# Substitutions in a minibinder against a DUF1878 family protein

The target is a DUF1878 family protein from Bacillaceae.

Target sequence: MILNLQRTETAVLLLHMSMMRKNARNVFKANYGRNDYKEVLNSFDEVKIELENVVENSSEDEPEEAHIFHFNINEIDMIISFLNAYIPKLQDTLKRSGEIVDEDWKQIQCLKVIQDKANRMKGVQGVV

Starting binder sequence: MSIEKMESNFARLIEKVEEEVIEELKKEGYEELLSFLEKIQKNPEKIILFYRKLFFELVREKIVNINEKELKKLFIKLLKKVEKSS

A model of the two together, with the target as the first chain:
């Protein structure tokens, strides 16, 4: 499956996955159950590696440069599952802090764009 | 100001730097600060706010091309500040 992300979107997704790696187990348990979460966590780490490769090997001066990721259905499902749980938690945490600013909203919107792209890609591939 | 450059540098470095902070706190015997870090790591809301504060320190200081050593120093400085306020 193909996920097309701008460099900025790649970096934002990598940032939040890296920040939350230790907490990702609980998110995946909530969505996939105790028996399946280890496989999902492995998919999490494989996605992170691909995002890291792009961020390390692309120009910081090209934030809108498109990068094509070849992710399998498990990796796309993991991205959707992570963002479904994480985006509301991030937004609620920042709102309750009383300190939410425009940059926070930009990151939330970026994560929502990535979520939308992943959902559309899953819908295009269908059940084959 | 290039916030996008700061984001990509932070994203590349943050997980490594956190591991390096843990190792340094263990090596130097900062047991209370290490225990505090472990406590906030277990709470998703606290760790989200901590990382956000750390990133905004880079923005406030206009540190576009931060390296591992500099980010580690800022991490420890902020961790001490947050512990003091808690």
């Amino acid at each position: 499956m193909i996920l097309n992300l701008q460099r900025t979107e790649t970096a934002v997704l990598l940032l939040h996955m890296s920040m939350m790696r230790k907490n990702a187990r609980n998110v995946f348990k909530a969505n996939y159950g105790r028996n399946d979460y280890k496989e999902v966590l492995n998919s999490f780490d494989e996605v992170k590696i691909e995002l890291e490769n792009v961020v390390e090997n692309s120009s910081e001066d090209e934030p809108e440069e498109a990068h094509i990721f070849h992710f399998n259905i498990n990796e796309i499902d993991m991205i959707i599952s992570f963002l479904n749980a994480y985006i509301p938690k991030l937004q609620d945490t920042l709102k309750r802090s009383g300190e939410i600013v425009d940059e926070d909203w930009k990151q939330i919107q970026c994560l929502k764009v990535i979520q939308d792209k992943a959902n559309r890609m899953k819908g295009v591939q269908g059940v084959v | 100001m290039s916030i996008e450059k700061m984001e990509s540098n932070f994203a590349r470095l943050i997980e490594k730097v956190e591991e390096e902070v843990i190792e340094e706190l263990k090596k130097e015997g900062y047991e209370e600060l290490l225990s505090f870090l472990e406590k906030i790591q277990k709470n998703p809301e606290k760790i989200i706010l901590f990382y956000r504060k750390l990133f905004f320190e880079l923005v406030r200081e206009k540190i576009v091309n931060i390296n591992e050593k500099e980010l580690k120093k800022l991490f420890i400085k902020l961790l001490k500040k947050v512990e003091k306020s808690s």

All structures and binding effects described here are computed predictions, not measurements.

## 1. p.Lys5His

The binder substitution p.Lys5His leaves predicted binding about the same. In helix 1, Lys5 rests against target Glu60; histidine keeps this contact and adds a hydrogen bond, with no evident benefit. The starting design remains the template, the best design so far, from which the next mutant is made and against which it is judged.

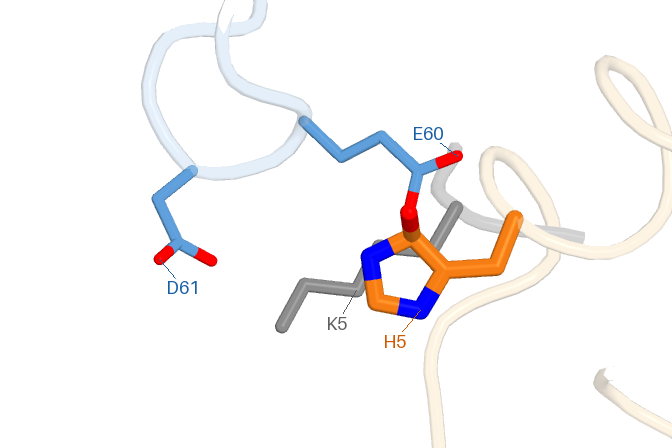
The p.Lys5His site, with the old side chain in gray, the new one in orange, and target Glu60 and Asp61 in blue. The close-ups each come from a single predicted structure, whose polar contacts are dashed; the text goes by what most predictions agree on, which may be fewer bonds.

## 2. p.Tyr51Lys

The p.Tyr51Lys substitution is expected to enhance affinity greatly. Tyr51 in helix 3 lies against target Met19. Lysine preserves that packing and also hydrogen-bonds to the Met19 backbone, suggesting that the site suits a flexible hydrocarbon stem tipped with a donor.

Helix 1 contacts change too and may contribute. Binder Glu4 gains target Thr8 and Ala11 as partners, while binder Ser8 loses its hydrogen bond to target Arg7. This mutant becomes the template.

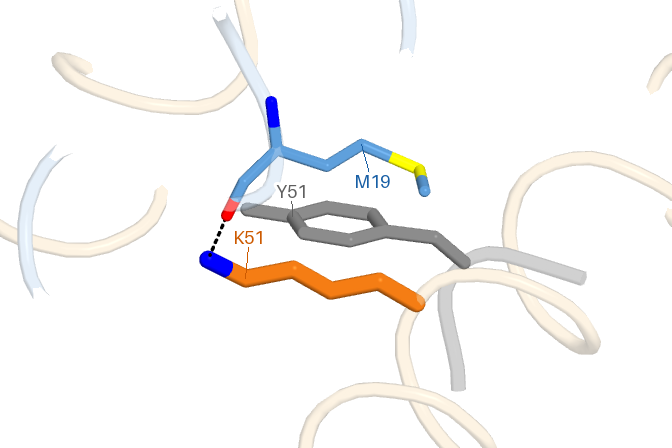
The p.Tyr51Lys substitution beside target Met19.

## 3. p.Ala11Trp/p.Leu49Met

With p.Ala11Trp/p.Leu49Met, predicted binding is much weaker. In the template, binder Ala11 in helix 1 touches target Leu14, and Leu49 in helix 3 meets target Thr93 and Ser97. The mutant cannot be placed reliably on the target. Tryptophan may be too large for the space alanine occupies, but its effect cannot be separated from that of methionine.

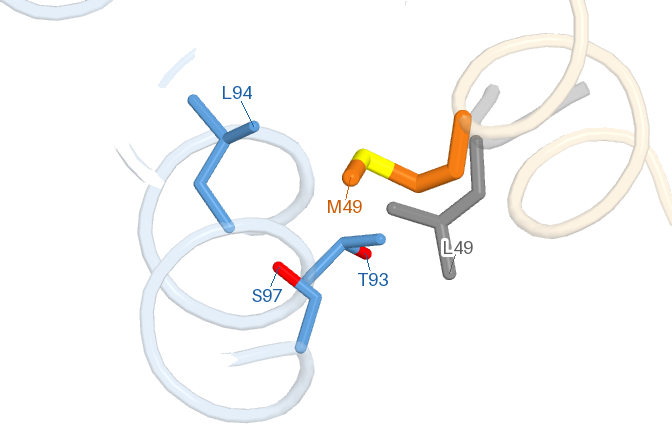
The p.Leu49Met substitution with target Thr93, Leu94 and Ser97.

## 4. p.Ser8Leu

Predicted binding is stronger with p.Ser8Leu. Ser8 in helix 1 contacts only target Val55, whereas leucine also reaches Glu52 and Glu56. The larger nonpolar side chain probably covers the valine and the carbon stems of the glutamates more fully. Binder Glu4 also gains packing against target Arg7. Leu8 joins Lys51 in the template.

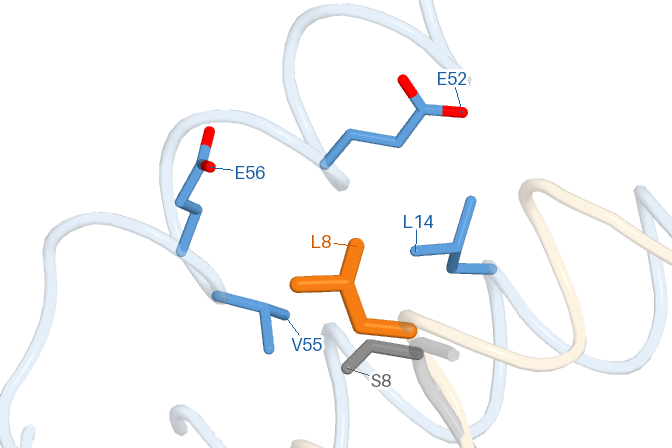
The p.Ser8Leu substitution among target Leu14, Glu52, Val55 and Glu56.

## 5. p.Ile66Arg

The p.Ile66Arg substitution is expected to reduce affinity sharply. Ile66 sits in a binder loop without persistent target contact, yet the mutant has no dependable binding geometry. The contacts do not explain this, although a charge replacing a nonpolar residue could disturb the binder's own fold.

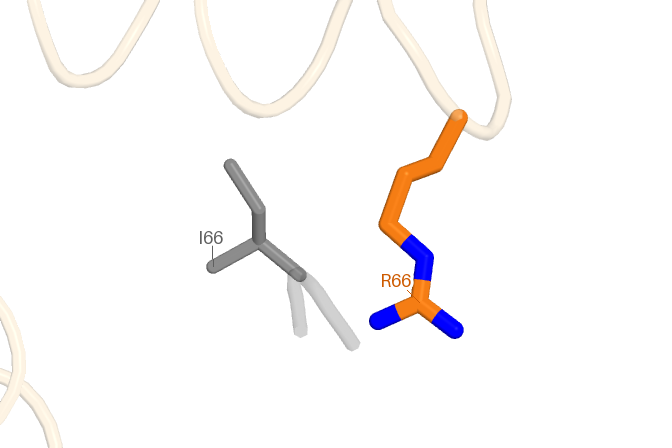
The p.Ile66Arg mutant laid onto the template's pose, with no target residue near enough to draw.

## 6. p.Arg12Glu

Introducing p.Arg12Glu is expected to hurt binding severely. In the template, Arg12 of helix 1 forms salt bridges with target Glu52 and Glu56. Glutamate removes them and puts a negative charge near Glu56, so attraction to this acidic patch probably turns into repulsion.

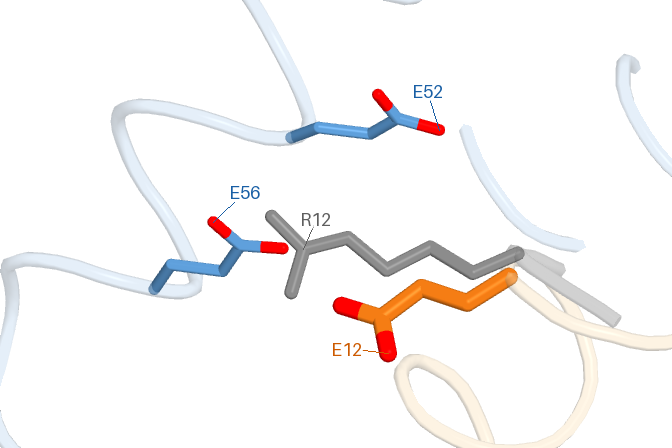
The p.Arg12Glu substitution opposite target Glu52 and Glu56.

## 7. p.Phe10Asn

For p.Phe10Asn, predicted binding is far weaker. Phe10 in helix 1 lies on target Leu15 and Met19, and the mutant yields no reliable complex. A small polar amide is probably a poor cover for this hydrophobic surface.

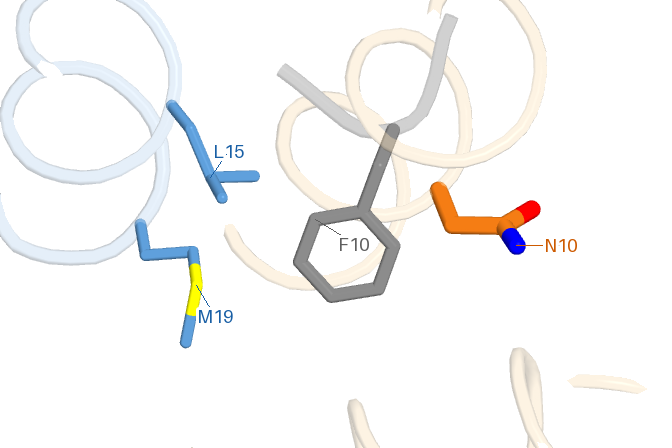
The p.Phe10Asn substitution with target Leu15 and Met19.

## 8. p.Arg12Ile/p.Glu45Tyr

The pair p.Arg12Ile/p.Glu45Tyr is expected to reduce affinity. Ile12 gives up the salt bridges to target Glu52 and Glu56 and finds no lasting partner. In helix 3, Tyr45 loses the salt bridge to target Arg96, but lies against Asp92, Thr93 and Arg96 and hydrogen-bonds to Asp92. Binder Phe55 also loses touch with target Leu15. The lost interactions may outweigh the new ones, though neither substitution is isolated.

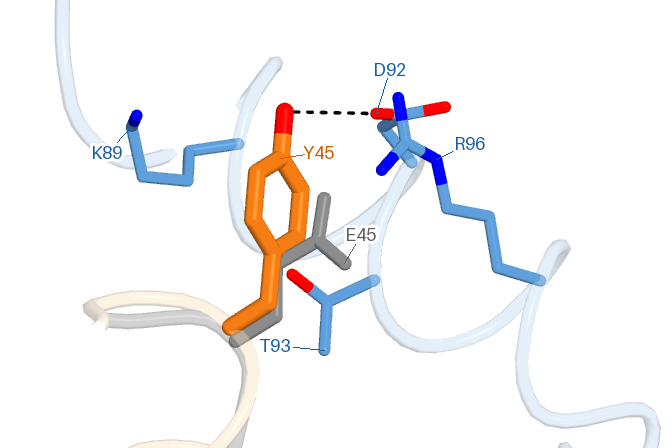
The p.Glu45Tyr substitution near target Lys89, Asp92, Thr93 and Arg96.

## 9. p.Phe10Leu

The p.Phe10Leu mutant has much weaker predicted binding. It removes the ring that covers target Leu15 and Met19, and its placement is uncertain. Since leucine fares poorly, as asparagine does, hydrophobicity alone seems insufficient; the size or flat shape of phenylalanine probably matters.

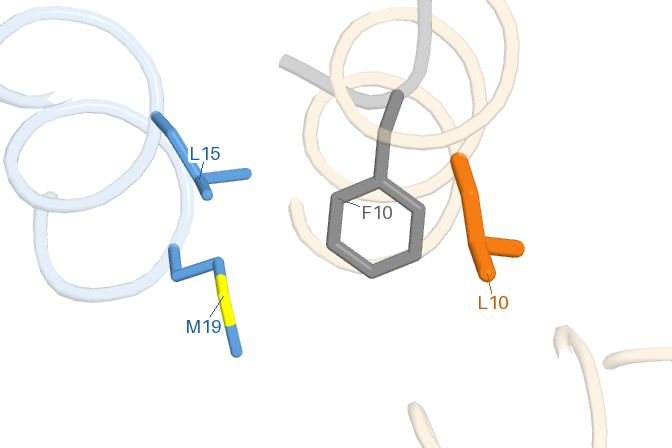
The p.Phe10Leu substitution beside target Leu15 and Met19.

## 10. p.Ala11Leu/p.Phe56Asn

Together, p.Ala11Leu/p.Phe56Asn are expected to hurt binding greatly. Binder Ala11 contacts target Leu14, while Phe56 in helix 3 rests on target Glu103 and Asp104. No trustworthy arrangement emerges for the mutant. Crowding at position 11, loss of the ring at position 56, or both could be responsible.

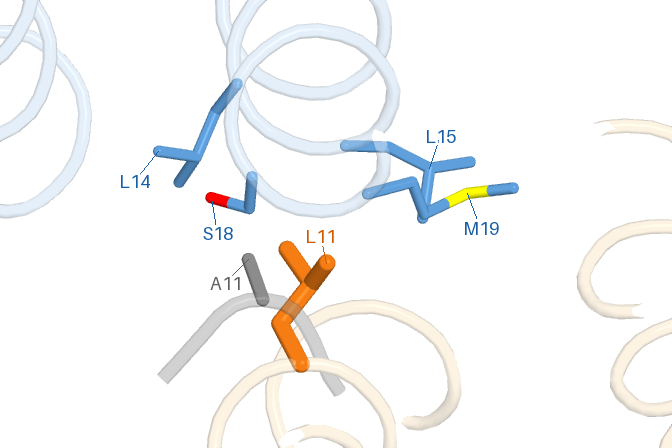
The p.Ala11Leu substitution among target Leu14, Leu15, Ser18 and Met19.

## 11. p.Phe55Leu

Predicted binding is weaker with p.Phe55Leu. Either side chain reaches target Leu15 from helix 3, but in the mutant binder Phe10 no longer does. Binder Glu4 also loses its packing against target Arg7 and its hydrogen bond to Thr8, and approaches the like-charged target Glu60. The larger ring may therefore help to seat helix 1.

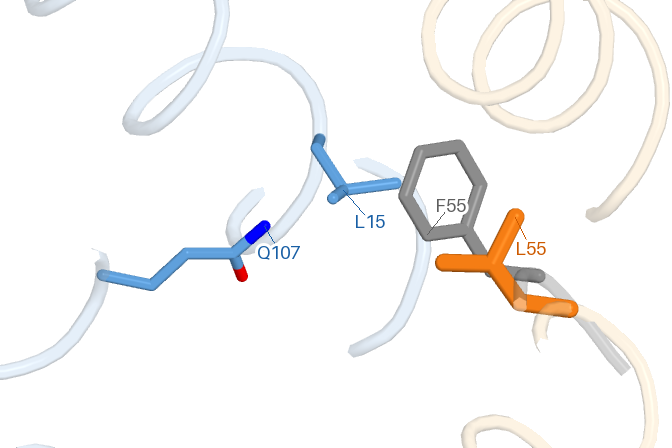
The p.Phe55Leu substitution with target Leu15 and Gln107.

## 12. p.Glu4Arg

The p.Glu4Arg substitution is expected to reduce affinity substantially. Glu4 in helix 1 fits against target Arg7, Thr8 and Ala11, with a salt bridge to Arg7 and a hydrogen bond to Thr8. Arginine loses these contacts and pairs with target Glu103 instead. The new bridge apparently cannot replace a network suited to an acidic side chain.

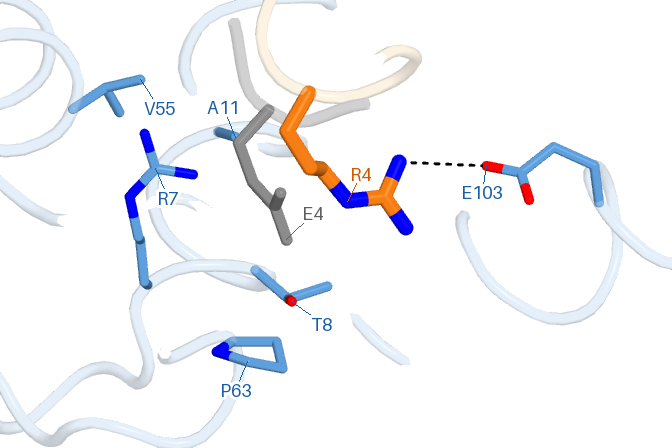
The p.Glu4Arg substitution with target residues including Arg7, Thr8, Ala11 and Glu103.

## 13. p.Glu45Asp/p.Phe55Ala

Predicted binding is far weaker for p.Glu45Asp/p.Phe55Ala. In the template, Glu45 touches target Thr93 and pairs with Arg96, while Phe55 covers target Leu15. With both helix 3 side chains shortened, the binder has no well-defined position. Losing the ring is a plausible cause, given the p.Phe55Leu result, but aspartate's shorter reach may also contribute.

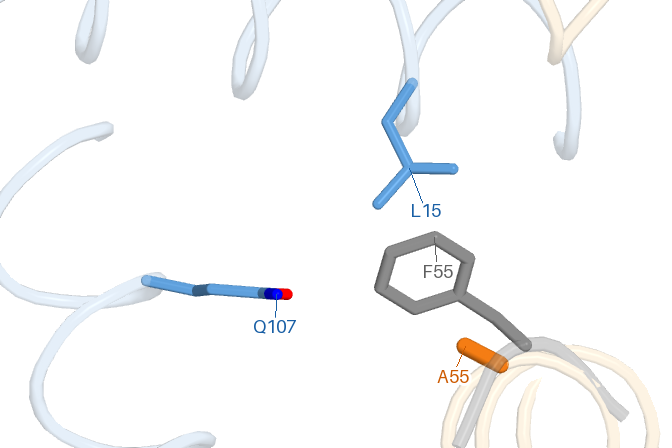
The p.Phe55Ala substitution laid onto the template's pose, with target Leu15 and Gln107.

## 14. p.Lys51Ile

The p.Lys51Ile substitution is expected to hurt binding considerably. Lys51 packs against target Met19 and hydrogen-bonds to its backbone, whereas the mutant cannot be positioned with confidence. Isoleucine has no side-chain donor, and the original tyrosine does not make this bond either, so lysine's combination of reach and a polar tip appears important.

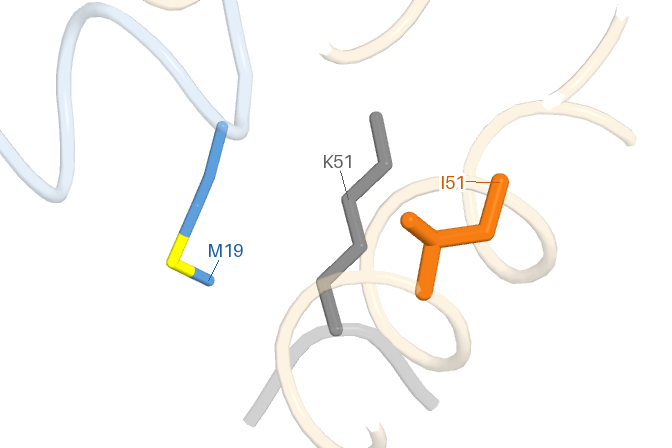
The p.Lys51Ile mutant laid onto the template's pose beside target Met19.

## 15. p.Glu7Ile/p.Glu45Ala

With p.Glu7Ile/p.Glu45Ala, predicted binding is essentially unchanged. Ile7 in helix 1 contacts target Ala11 and Leu15, just as glutamate does. Ala45 still touches target Thr93 but loses the salt bridge to Arg96. Either that bridge matters little, or a better nonpolar match at position 7 offsets its loss. Neither substitution is carried forward.

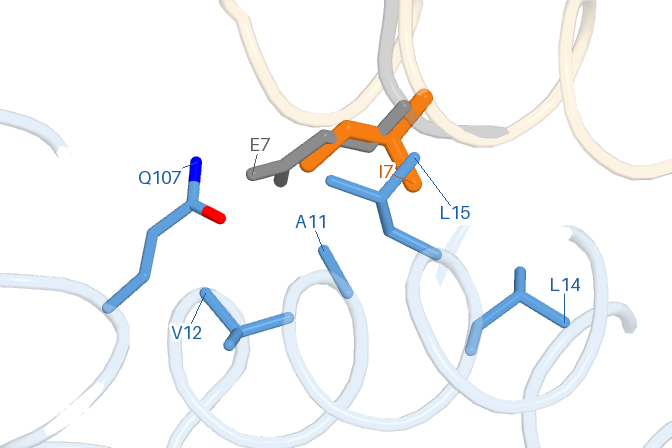
The p.Glu7Ile substitution among target Ala11, Val12, Leu14, Leu15 and Gln107.

## 16. p.Ile3Lys/p.Ala11Phe

The combination p.Ile3Lys/p.Ala11Phe is expected to reduce affinity greatly. In helix 1, Ile3 only grazes target Glu103, and Ala11 meets target Leu14. The mutant's contacts cannot be assigned reliably. Its poor result matches those with tryptophan and leucine at binder position 11, suggesting limited room there, although each comes with another substitution.

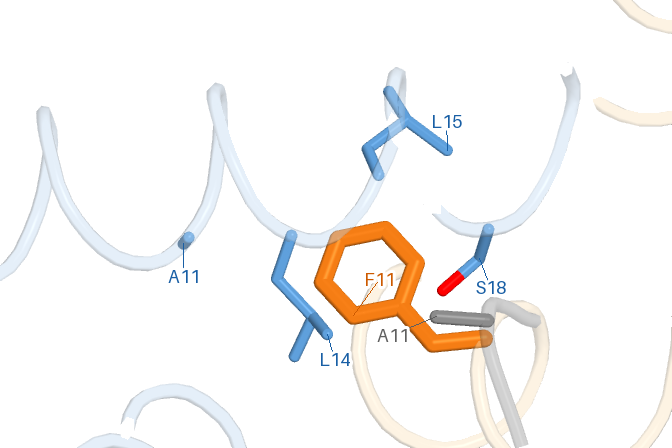
The binder's p.Ala11Phe substitution near target Ala11, Leu14, Leu15 and Ser18.

## 17. p.Phe10Asp

Predicted binding is much weaker after p.Phe10Asp. Aspartate loses the ring's contacts with target Leu15 and Met19 and makes no stable replacements. Binder Ile3 now meets target Ala11, Val12 and Leu15, while binder Glu4 releases target Arg7 and Thr8. Helix 1 seems to shift, again pointing to a need for the ring at position 10.

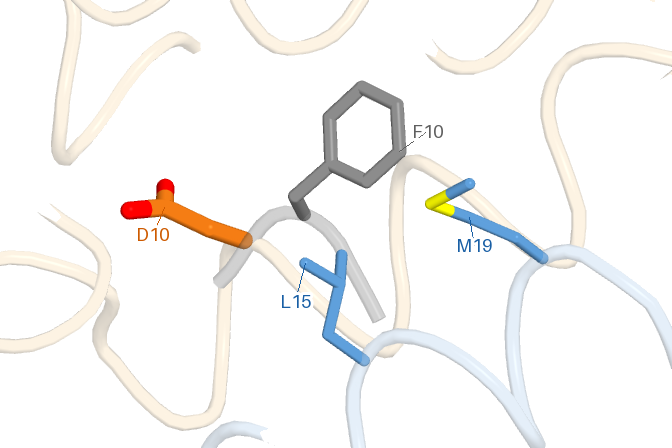
The p.Phe10Asp substitution with target Leu15 and Met19.

## 18. p.Ser2Asp/p.Glu7Met

The pair p.Ser2Asp/p.Glu7Met is expected to enhance affinity. In the binder's N-terminal loop, Asp2 keeps serine's contact with target Glu60, now between like charges, and adds a salt bridge to target Arg7. Binder Met7 retains target Ala11 and Leu15 and extends to Val12, plausibly suiting this nonpolar patch better than glutamate does. Either change could supply the gain, and both enter the template.

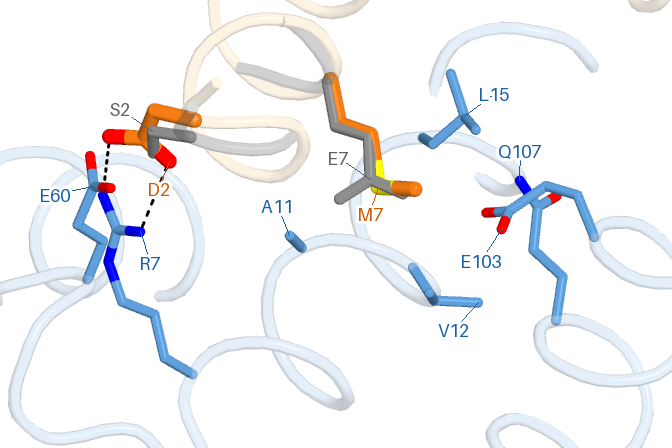
The p.Ser2Asp/p.Glu7Met substitutions with target residues including Arg7, Ala11, Val12, Leu15 and Glu60.

## 19. p.Asp2Ala

The p.Asp2Ala substitution makes little difference to predicted binding. Alanine loses the salt bridge to target Arg7, but also removes the like charge beside target Glu60, which it only brushes. These effects may cancel. Asp2 thus seems dispensable, making Met7 the likelier source of the preceding gain. The template keeps Asp2.

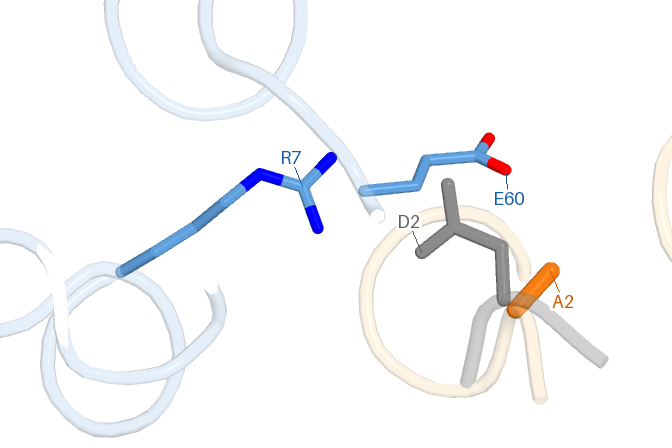
The p.Asp2Ala substitution near target Arg7 and Glu60.

## The resulting design

The best design carries p.Ser2Asp/p.Glu7Met/p.Ser8Leu/p.Tyr51Lys. Its predicted binding is much stronger than that of the starting design, and its interface is modelled with confidence.

Final binder sequence: MDIEKMMLNFARLIEKVEEEVIEELKKEGYEELLSFLEKIQKNPEKIILFKRKLFFELVREKIVNINEKELKKLFIKLLKKVEKSS

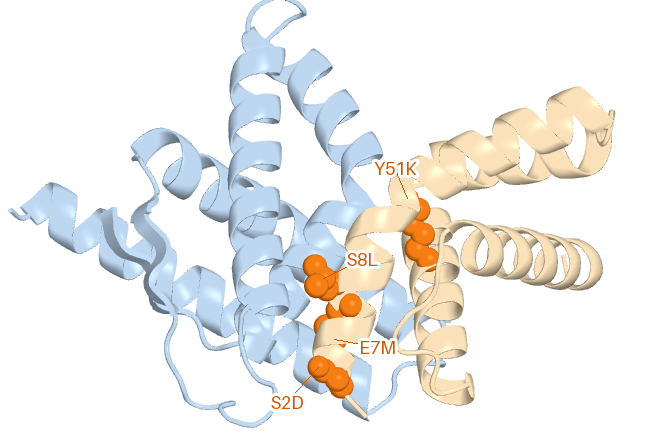
The whole final complex, with the target in pale blue, the binder in pale orange and the side chains that differ from the start as orange spheres.

## What the target wants from a binder

The predictions favor nonpolar cover, supplied by binder helices 1 and 3, over the target surface around Leu15 and Met19. Phenylalanine is preferred at binder positions 10 and 55, with methionine apparently useful at 7. Leucine at 8 covers target Val55, and position 11 probably needs to stay small. Lysine at 51, which both packs against target Met19 and bonds to its backbone, gives the largest predicted gain.

Around this center, the predictions favor complementary charges: binder Glu4 facing target Arg7 and Thr8, and binder Arg12 facing target Glu52 and Glu56. Salt bridges from binder positions 2 and 45 appear less important. Binder Ile47, Ile48, Leu49, Arg52 and Phe56 extend the modelled interface, but none is tested alone.

The changes to avoid, by these predictions, are charge reversal at binder position 4 or 12, loss of the ring at 10 or 55, loss of the backbone hydrogen bond from 51, probably added bulk at 11, and arginine at 66, even though that position lies outside the interface.